Interviewer: The site on the chaperone NapD from Burkholderiales features a phenylalanine on one of its strands, and the binder is a nanobody.

The target sequence is MTLPPTSGSSPPAELAPEIHIAGVLVHCRPAALARVERSVAALERAEPFQSSDDGKLVVVVESASSAGVVETIDAMRELPGVLDVSLVYQHAEPASSLEQEIDP

The starting nanobody is EVQLVESGGGLVQAGGSLRLSCAASGFTSRLEITYWYRQAPGKEREWVAAISLLDGTYYADSVKGRFTISRDNSKNTVYLQMNSLKPEDTAVYYCNVGELGLGLRFSSYWGQGTQVTVSS

Here is the predicted structure of the unmutated complex.
Amino acid sequence: MTLPPTSGSSPPAELAPEIHIAGVLVHCRPAALARVERSVAALERAEPFQSSDDGKLVVVVESASSAGVVETIDAMRELPGVLDVSLVYQHAEPASSLEQEIDP
Amino acid sequence: EVQLVESGGGLVQAGGSLRLSCAASGFTSRLEITYWYRQAPGKEREWVAAISLLDGTYYADSVKGRFTISRDNSKNTVYLQMNSLKPEDTAVYYCNVGELGLGLRFSSYWGQGTQVTVSS
Repeated sequence: MTLPPTSGSSPPAELAPEIHIAGVLVHCRPAALARVERSVAALERAEPFQSSDDGKLVVVVESASSAGVVETIDAMRELPGVLDVSLVYQHAEPASSLEQEIDP
Repeated sequence: EVQLVESGGGLVQAGGSLRLSCAASGFTSRLEITYWYRQAPGKEREWVAAISLLDGTYYADSVKGRFTISRDNSKNTVYLQMNSLKPEDTAVYYCNVGELGLGLRFSSYWGQGTQVTVSS
């Protein structure tokens, strides 16, 4: 596949950065939940979003790239108390793809 | 019902400063991405700055070092501090807010815009 060439008259369109958002399900033992939540909150690209007392934790991961999402998931797998990490939702948001200019 | 209101625009001399606000109401989530865009007459809308769900800040090269985006969650408001303003910053400024809701559903909303005019 060939990308179209940049023409000499194409001014730099200052586009919003692409932001990758992932919902990640972390499983841990219930007794480890508070520790795992703190460890996840300490990660640069992750935020605990929802949890249940049975040891399930939904984490929002945000990165400039899909590679950064994968790196963060891998980091969560290494945290003490984590049994499993599953990607359950992913969305990439360039603001320009949302083409709502002014309400019709 | 979600509403966004931009404010803080006005007329200012080159070298001056303005602070824009994007105040949100009707959101049910605590996780939001906010983008600022601007559109000058006869030009395409261009991105200016963003603050991500996790408070990462991003700036277009044309404004880096002069503009600062910040968030005050207690007021559900995002600010764009614009310093060292230039005539080429003249535009209508819009905020665009994406909300990550419960159940991981993403929705996006636009404000109506606020005019910034920088005289030389």

How do they meet?

Designer: Every structure and binding effect here is inferred by computation, not observed. Numbering runs sequentially along each chain, without an antibody scheme. That phenylalanine, the target's Phe49, belongs to a hydrophobic face met by CDR1 and CDR3. CDR2 reaches the target's Glu62, and framework Trp47 covers its loop from Glu14 to Pro17.

Interviewer: Is binding preserved, improved or reduced following L100M/L104Y?

Designer: Reduced, in the prediction. In CDR3, Met100 loses the target's Val60, while Tyr104 gives up Gly23, Phe49 and Val58 and reaches Val88 instead. Branched leucines seem to fit this face better.

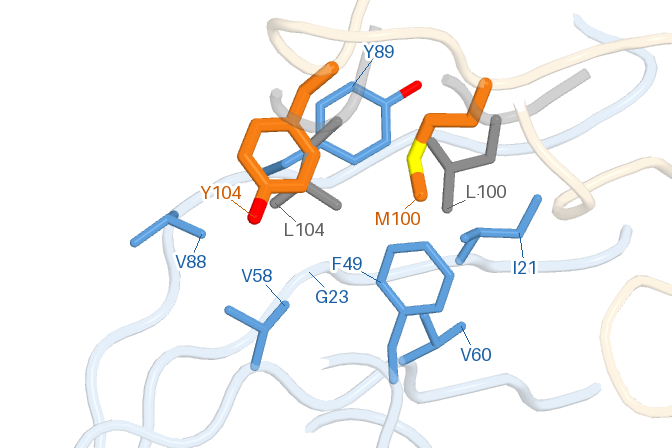
L104Y and L100M near target Phe49, Val60 and Tyr89, with old side chains gray, new ones orange and target residues blue. Throughout, dashed lines are the polar contacts of just the one model drawn; only those that persist from model to model count as bonds in the text.

Interviewer: True or false: with R30L/I33T/Y35I, the nanobody binds less well than the incumbent.

Designer: True, far less well by prediction, with no reliable pose. Arg30 only grazes the target, but Ile33 covers its Ile19 and Ile21, and Tyr35 hydrogen-bonds to its Glu93 backbone. Threonine offers less nonpolar surface, and isoleucine lacks the hydroxyl.

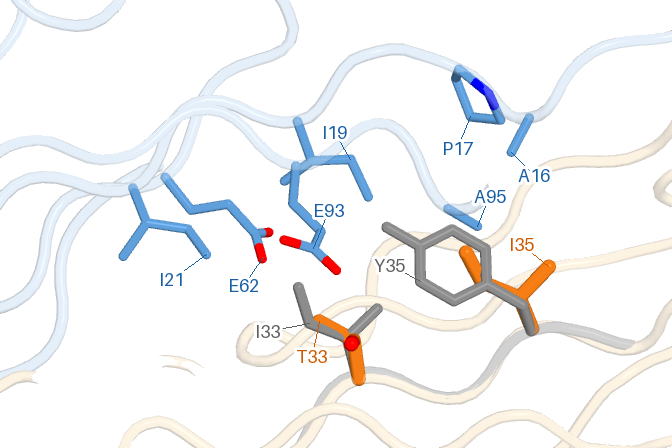
Y35I and I33T, overlaid on the earlier pose, near target Ile19, Ile21 and Glu93.

Interviewer: Suppose R30W/S52N/L104T were introduced. What would happen?

Designer: Binding would probably weaken greatly, and the pose becomes uncertain. Threonine may be too small and polar for Leu104's hydrophobic niche, and asparagine may disturb Ser52's hydrogen bond to the target's Glu62.

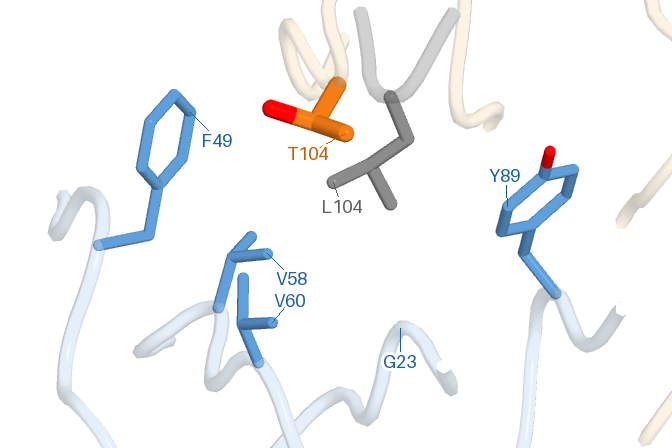
L104T near target Gly23, Phe49, Val58 and Tyr89.

Interviewer: Does G101T/F106Q push affinity up or down?

Designer: Neither, the prediction suggests, so the incumbent stays. Phe106 touches the target's Ile21, His91 and Glu93, whereas neither new residue holds a steady contact. The pose shifts, costing contacts with the target's Val60 and Phe49, but a new salt bridge from binder Arg105 to Glu93 may compensate.

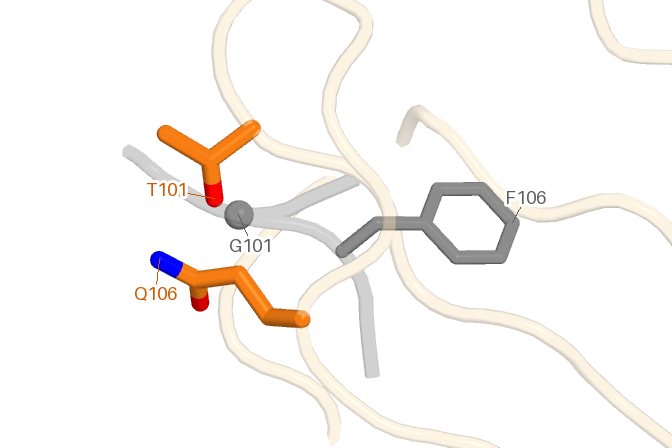
F106Q and G101T, with the old binder overlaid on the new pose and no target residue near enough to draw.

Interviewer: Is binding preserved, improved or reduced with L54K/L102Y/F106R?

Designer: Predicted binding is reduced, and the placement is doubtful. Leu54 lies along the target's Arg45 to Glu47 and Glu62. Despite those glutamates, this combination, with positive charges replacing hydrophobic Leu54 and Phe106, brings no benefit.

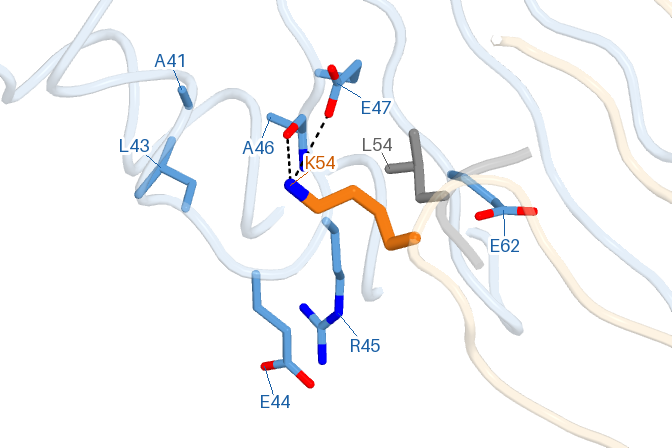
L54K near target Arg45, Glu47 and Glu62.

Interviewer: True or false: L54F/F106Y binds less well than the incumbent.

Designer: False; it is predicted to bind better and becomes the incumbent. Phe54 keeps the leucine's partners and adds the target's Val60, Tyr106 retains the old ring's contacts, and binder Leu53 now rests against Glu62. Broader coverage at 54 is a plausible reason, though neither edit is isolated.

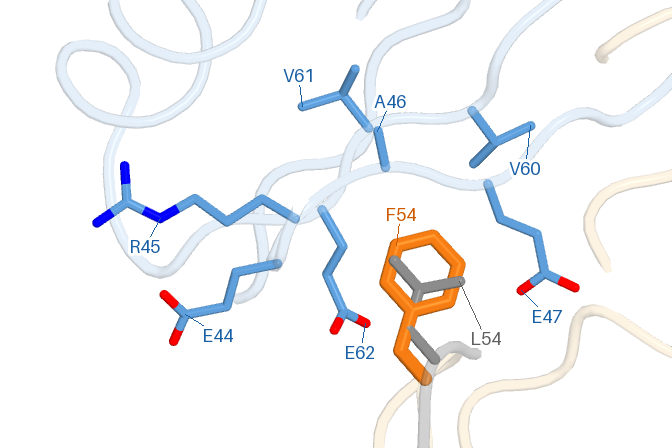
L54F near target Arg45, Glu47, Val60 and Glu62.

Interviewer: What would happen with Y35W/L53Y/L102I?

Designer: Binding would likely weaken sharply. Trp35 reaches the target's Ile19 but loses the tyrosine's hydrogen bonds to the Pro17 and Glu93 backbones. Tyr53 packs less against Glu62, Ile102 remains marginal, and binder Tyr106 leaves Ile21. Extra bulk seems a poor trade for those bonds.

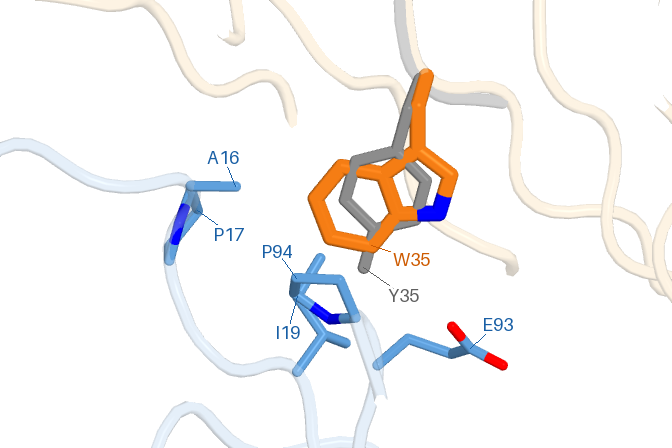
Y35W, with the old binder overlaid on the new pose, near target Pro17, Ile19 and Glu93.

Interviewer: Which way does L31I/S52M move affinity?

Designer: Far down, as computed, with no dependable pose. Methionine cannot replace Ser52's hydrogen bond to the target's Glu62, and isoleucine's earlier branching may fit Phe49 and Val60 less well than Leu31 does.

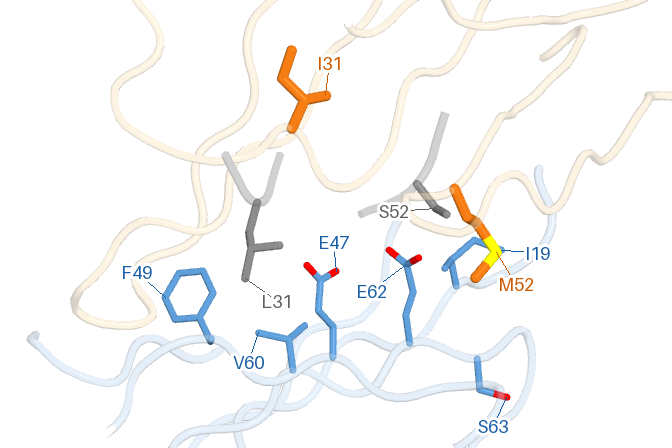
S52M and L31I near target Phe49, Val60 and Glu62.

Interviewer: Does I33V/L104I preserve, improve or reduce binding?

Designer: It greatly reduces predicted binding. The shorter Val33 only brushes the target's Ile19 and Ile21, and Ile104 loses Gly23 and Phe49. Both remain hydrophobic, so reach and shape appear to matter.

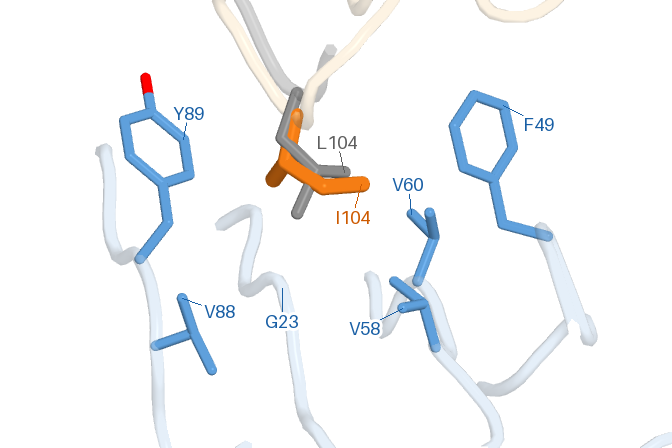
L104I near target Gly23, Phe49, Val58 and Tyr89.

Interviewer: True or false: L53F/F54R falls short of the incumbent.

Designer: True, far short in predicted binding, and the pose is unreliable. Arginine replaces a ring spanning the target's Arg45 to Val60 patch and might be repelled by Arg45, while Phe53 adds bulk beside Ile21.

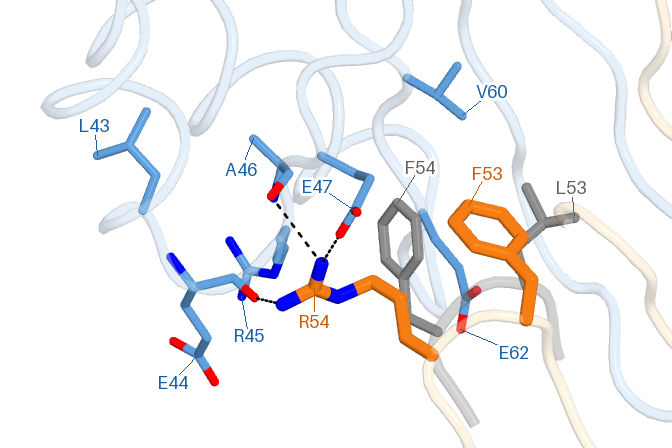
F54R and L53F near target Arg45, Val60 and Glu62.

Interviewer: Suppose the edits were Y58V/L102I/L104R?

Designer: Expect much weaker binding, without a settled pose. Arg104 would bring charge into the hydrophobic niche by the target's Phe49 and Val58, and binder Val58 lacks the ring that covers the target's Pro17.

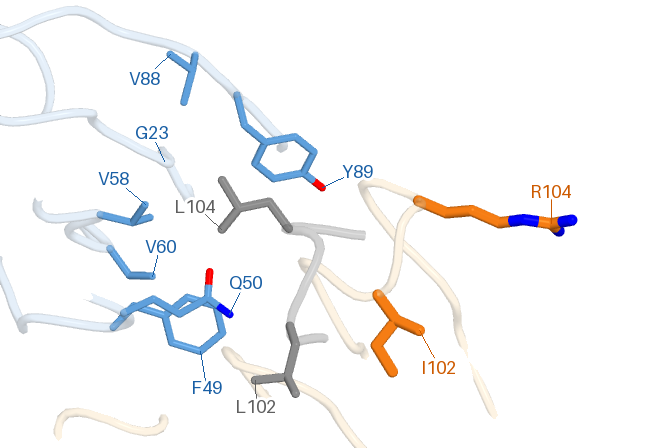
L104R and L102I, overlaid on the earlier pose, near target Phe49, Gln50 and Val58.

Interviewer: Is affinity up or down with Y106A/S108W?

Designer: Steeply down, in the model. Ala106 abandons the target's Ile21, His91 and Glu93, and binder Leu104 loses Val58. Trp108 does reach Glu93, but apparently cannot compensate as the salt bridge may have done with Gln106.

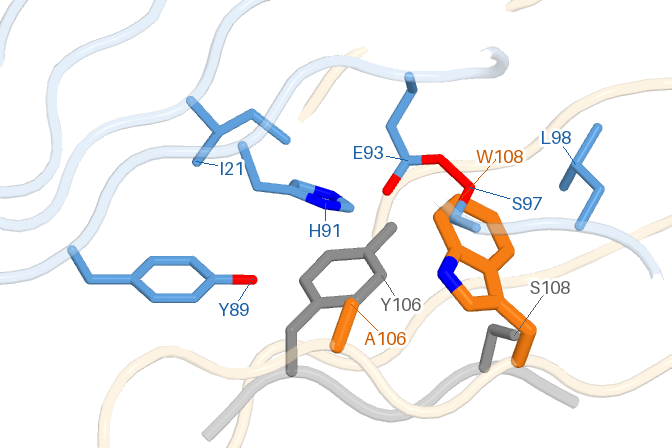
Y106A and S108W near target Ile21, His91 and Glu93.

Interviewer: Is binding preserved, improved or reduced after S29L/L31I/Y106F?

Designer: Greatly reduced, by prediction, with the placement unresolved. Phe106 works in the starting pose, so suspicion falls more on Leu29 and Ile31, both at positions beside the target's Phe49.

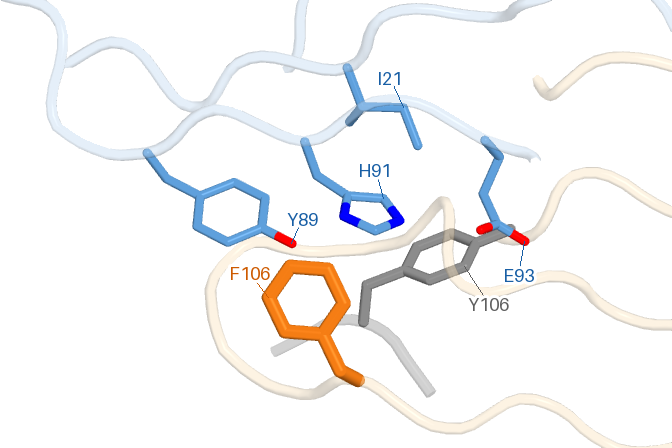
Y106F, overlaid on the earlier pose, near target Ile21, His91 and Glu93.

Interviewer: True or false: S52V/L53F binds less well than the incumbent.

Designer: True, as modelled. Val52 touches the target's Ile19 and Phe53 adds Val60, but the serine's hydrogen bond to Glu62 is gone. The added packing seems not to pay for leaving that carboxylate with less support.

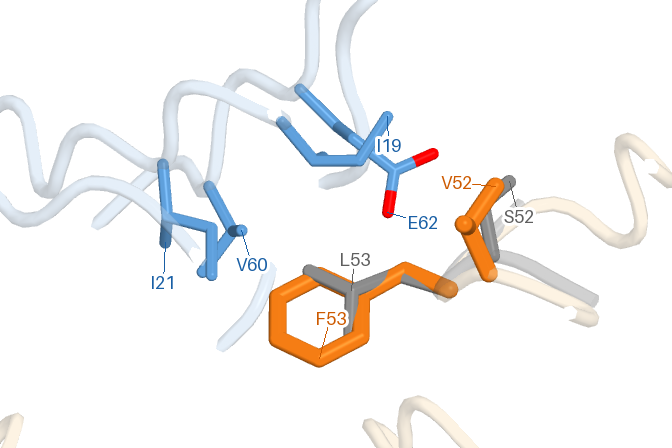
L53F and S52V near target Ile19, Ile21, Val60 and Glu62.

Interviewer: What would L53F/F54Y/L104M do?

Designer: Probably weaken binding greatly; no trustworthy pose emerges. Flexible methionine may fill Leu104's niche less snugly, and the CDR2 changes add bulk near the target's Glu62, but the cause is unresolved.

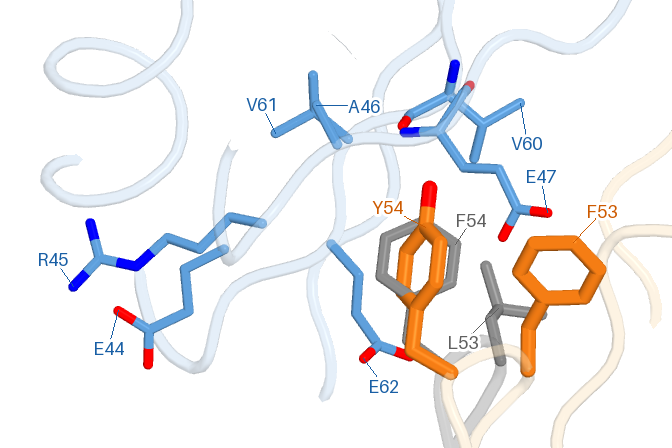
F54Y and L53F, overlaid on the earlier pose, near target Glu47, Val60 and Glu62.

Interviewer: Does S29T/G101S/L102Y push affinity up or down?

Designer: Up, by prediction, making this the incumbent. Thr29 now presses against the target's Phe49, and Tyr102 against Phe49 and Gln50, where their predecessors only skimmed them. Ser101 stays peripheral, and binder Tyr35 adds packing with Pro17. Enclosing Phe49 plausibly helps, although Tyr102 also appears in the weaker L54K/L102Y/F106R round.

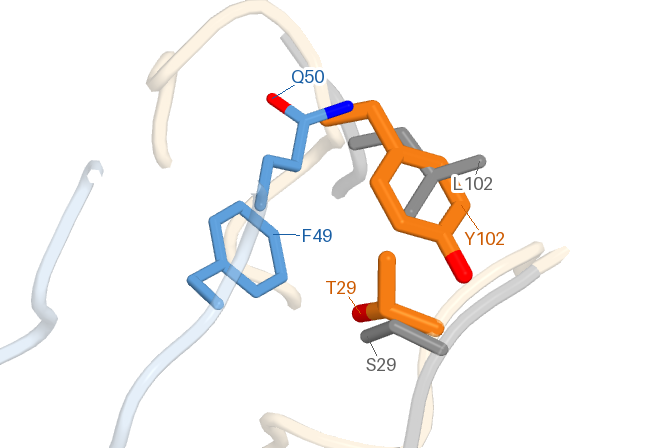
L102Y and S29T near target Phe49 and Gln50.

Interviewer: Is binding preserved, improved or reduced following E32R/Y106F/S108D?

Designer: Reduced, the model says. Asp108 puts negative charge beside the target's Glu93, which likely repels it. Position 106 loses a backbone hydrogen bond to the target's Tyr89, binder Tyr35 loses its packing with Pro17, and Arg32 finds no steady partner.

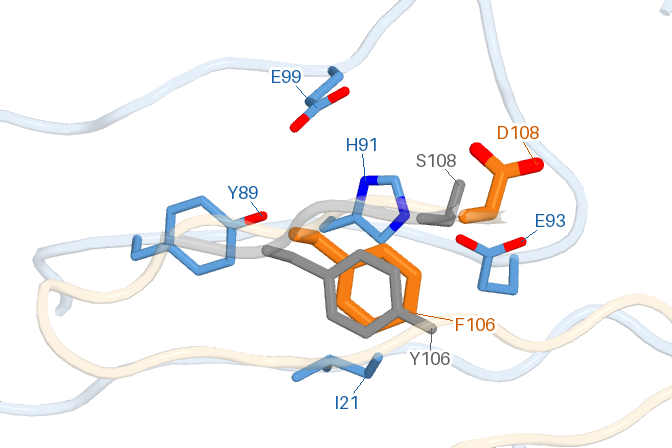
Y106F and S108D near target Tyr89, His91 and Glu93.

Interviewer: Which design is best overall?

Designer: The one carrying L54F/F106Y and S29T/G101S/L102Y. It is predicted to bind far better than the start, with a confidently modelled interface.

Its sequence is EVQLVESGGGLVQAGGSLRLSCAASGFTTRLEITYWYRQAPGKEREWVAAISLFDGTYYADSVKGRFTISRDNSKNTVYLQMNSLKPEDTAVYYCNVGELSYGLRYSSYWGQGTQVTVSS

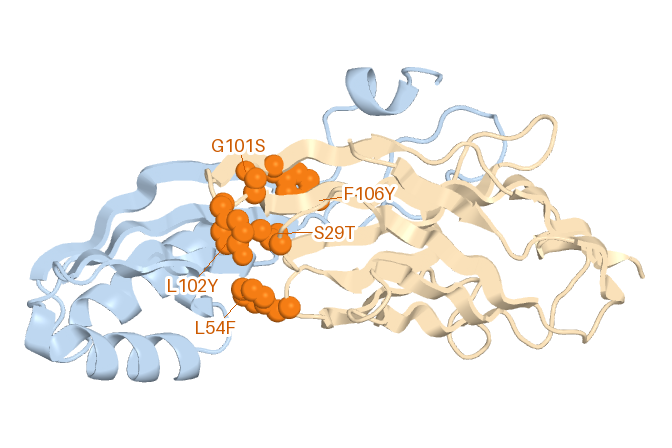
The final complex, with the target pale blue, the binder pale orange and side chains that differ from the start as orange spheres.

Interviewer: What does this target want from a binder?

Designer: The predictions favor closely fitted hydrophobic side chains across its strands: binder Leu31, Leu100 and Leu104 on the face around Phe49, Val60 and Tyr89, with Ile33 and Leu53 over Ile21. They favor rings at the margins, namely Phe54 near the target's Val60, Tyr102 with Thr29 around Phe49, and Tyr106 by His91. Binder Trp47 and Tyr58, retained from the start, cover the target's Pro17 loop. They also favor keeping hydroxyls at binder Ser52, for the target's Glu62, and Tyr35, for its backbone.

Since edits come in groups, the cautions are inferences. The predictions argue against positive charge at binder positions 54 and 104, negative charge beside the target's Glu93, larger residues at binder position 53 and smaller ones at 33. Even leucine to isoleucine cannot be assumed harmless on this face.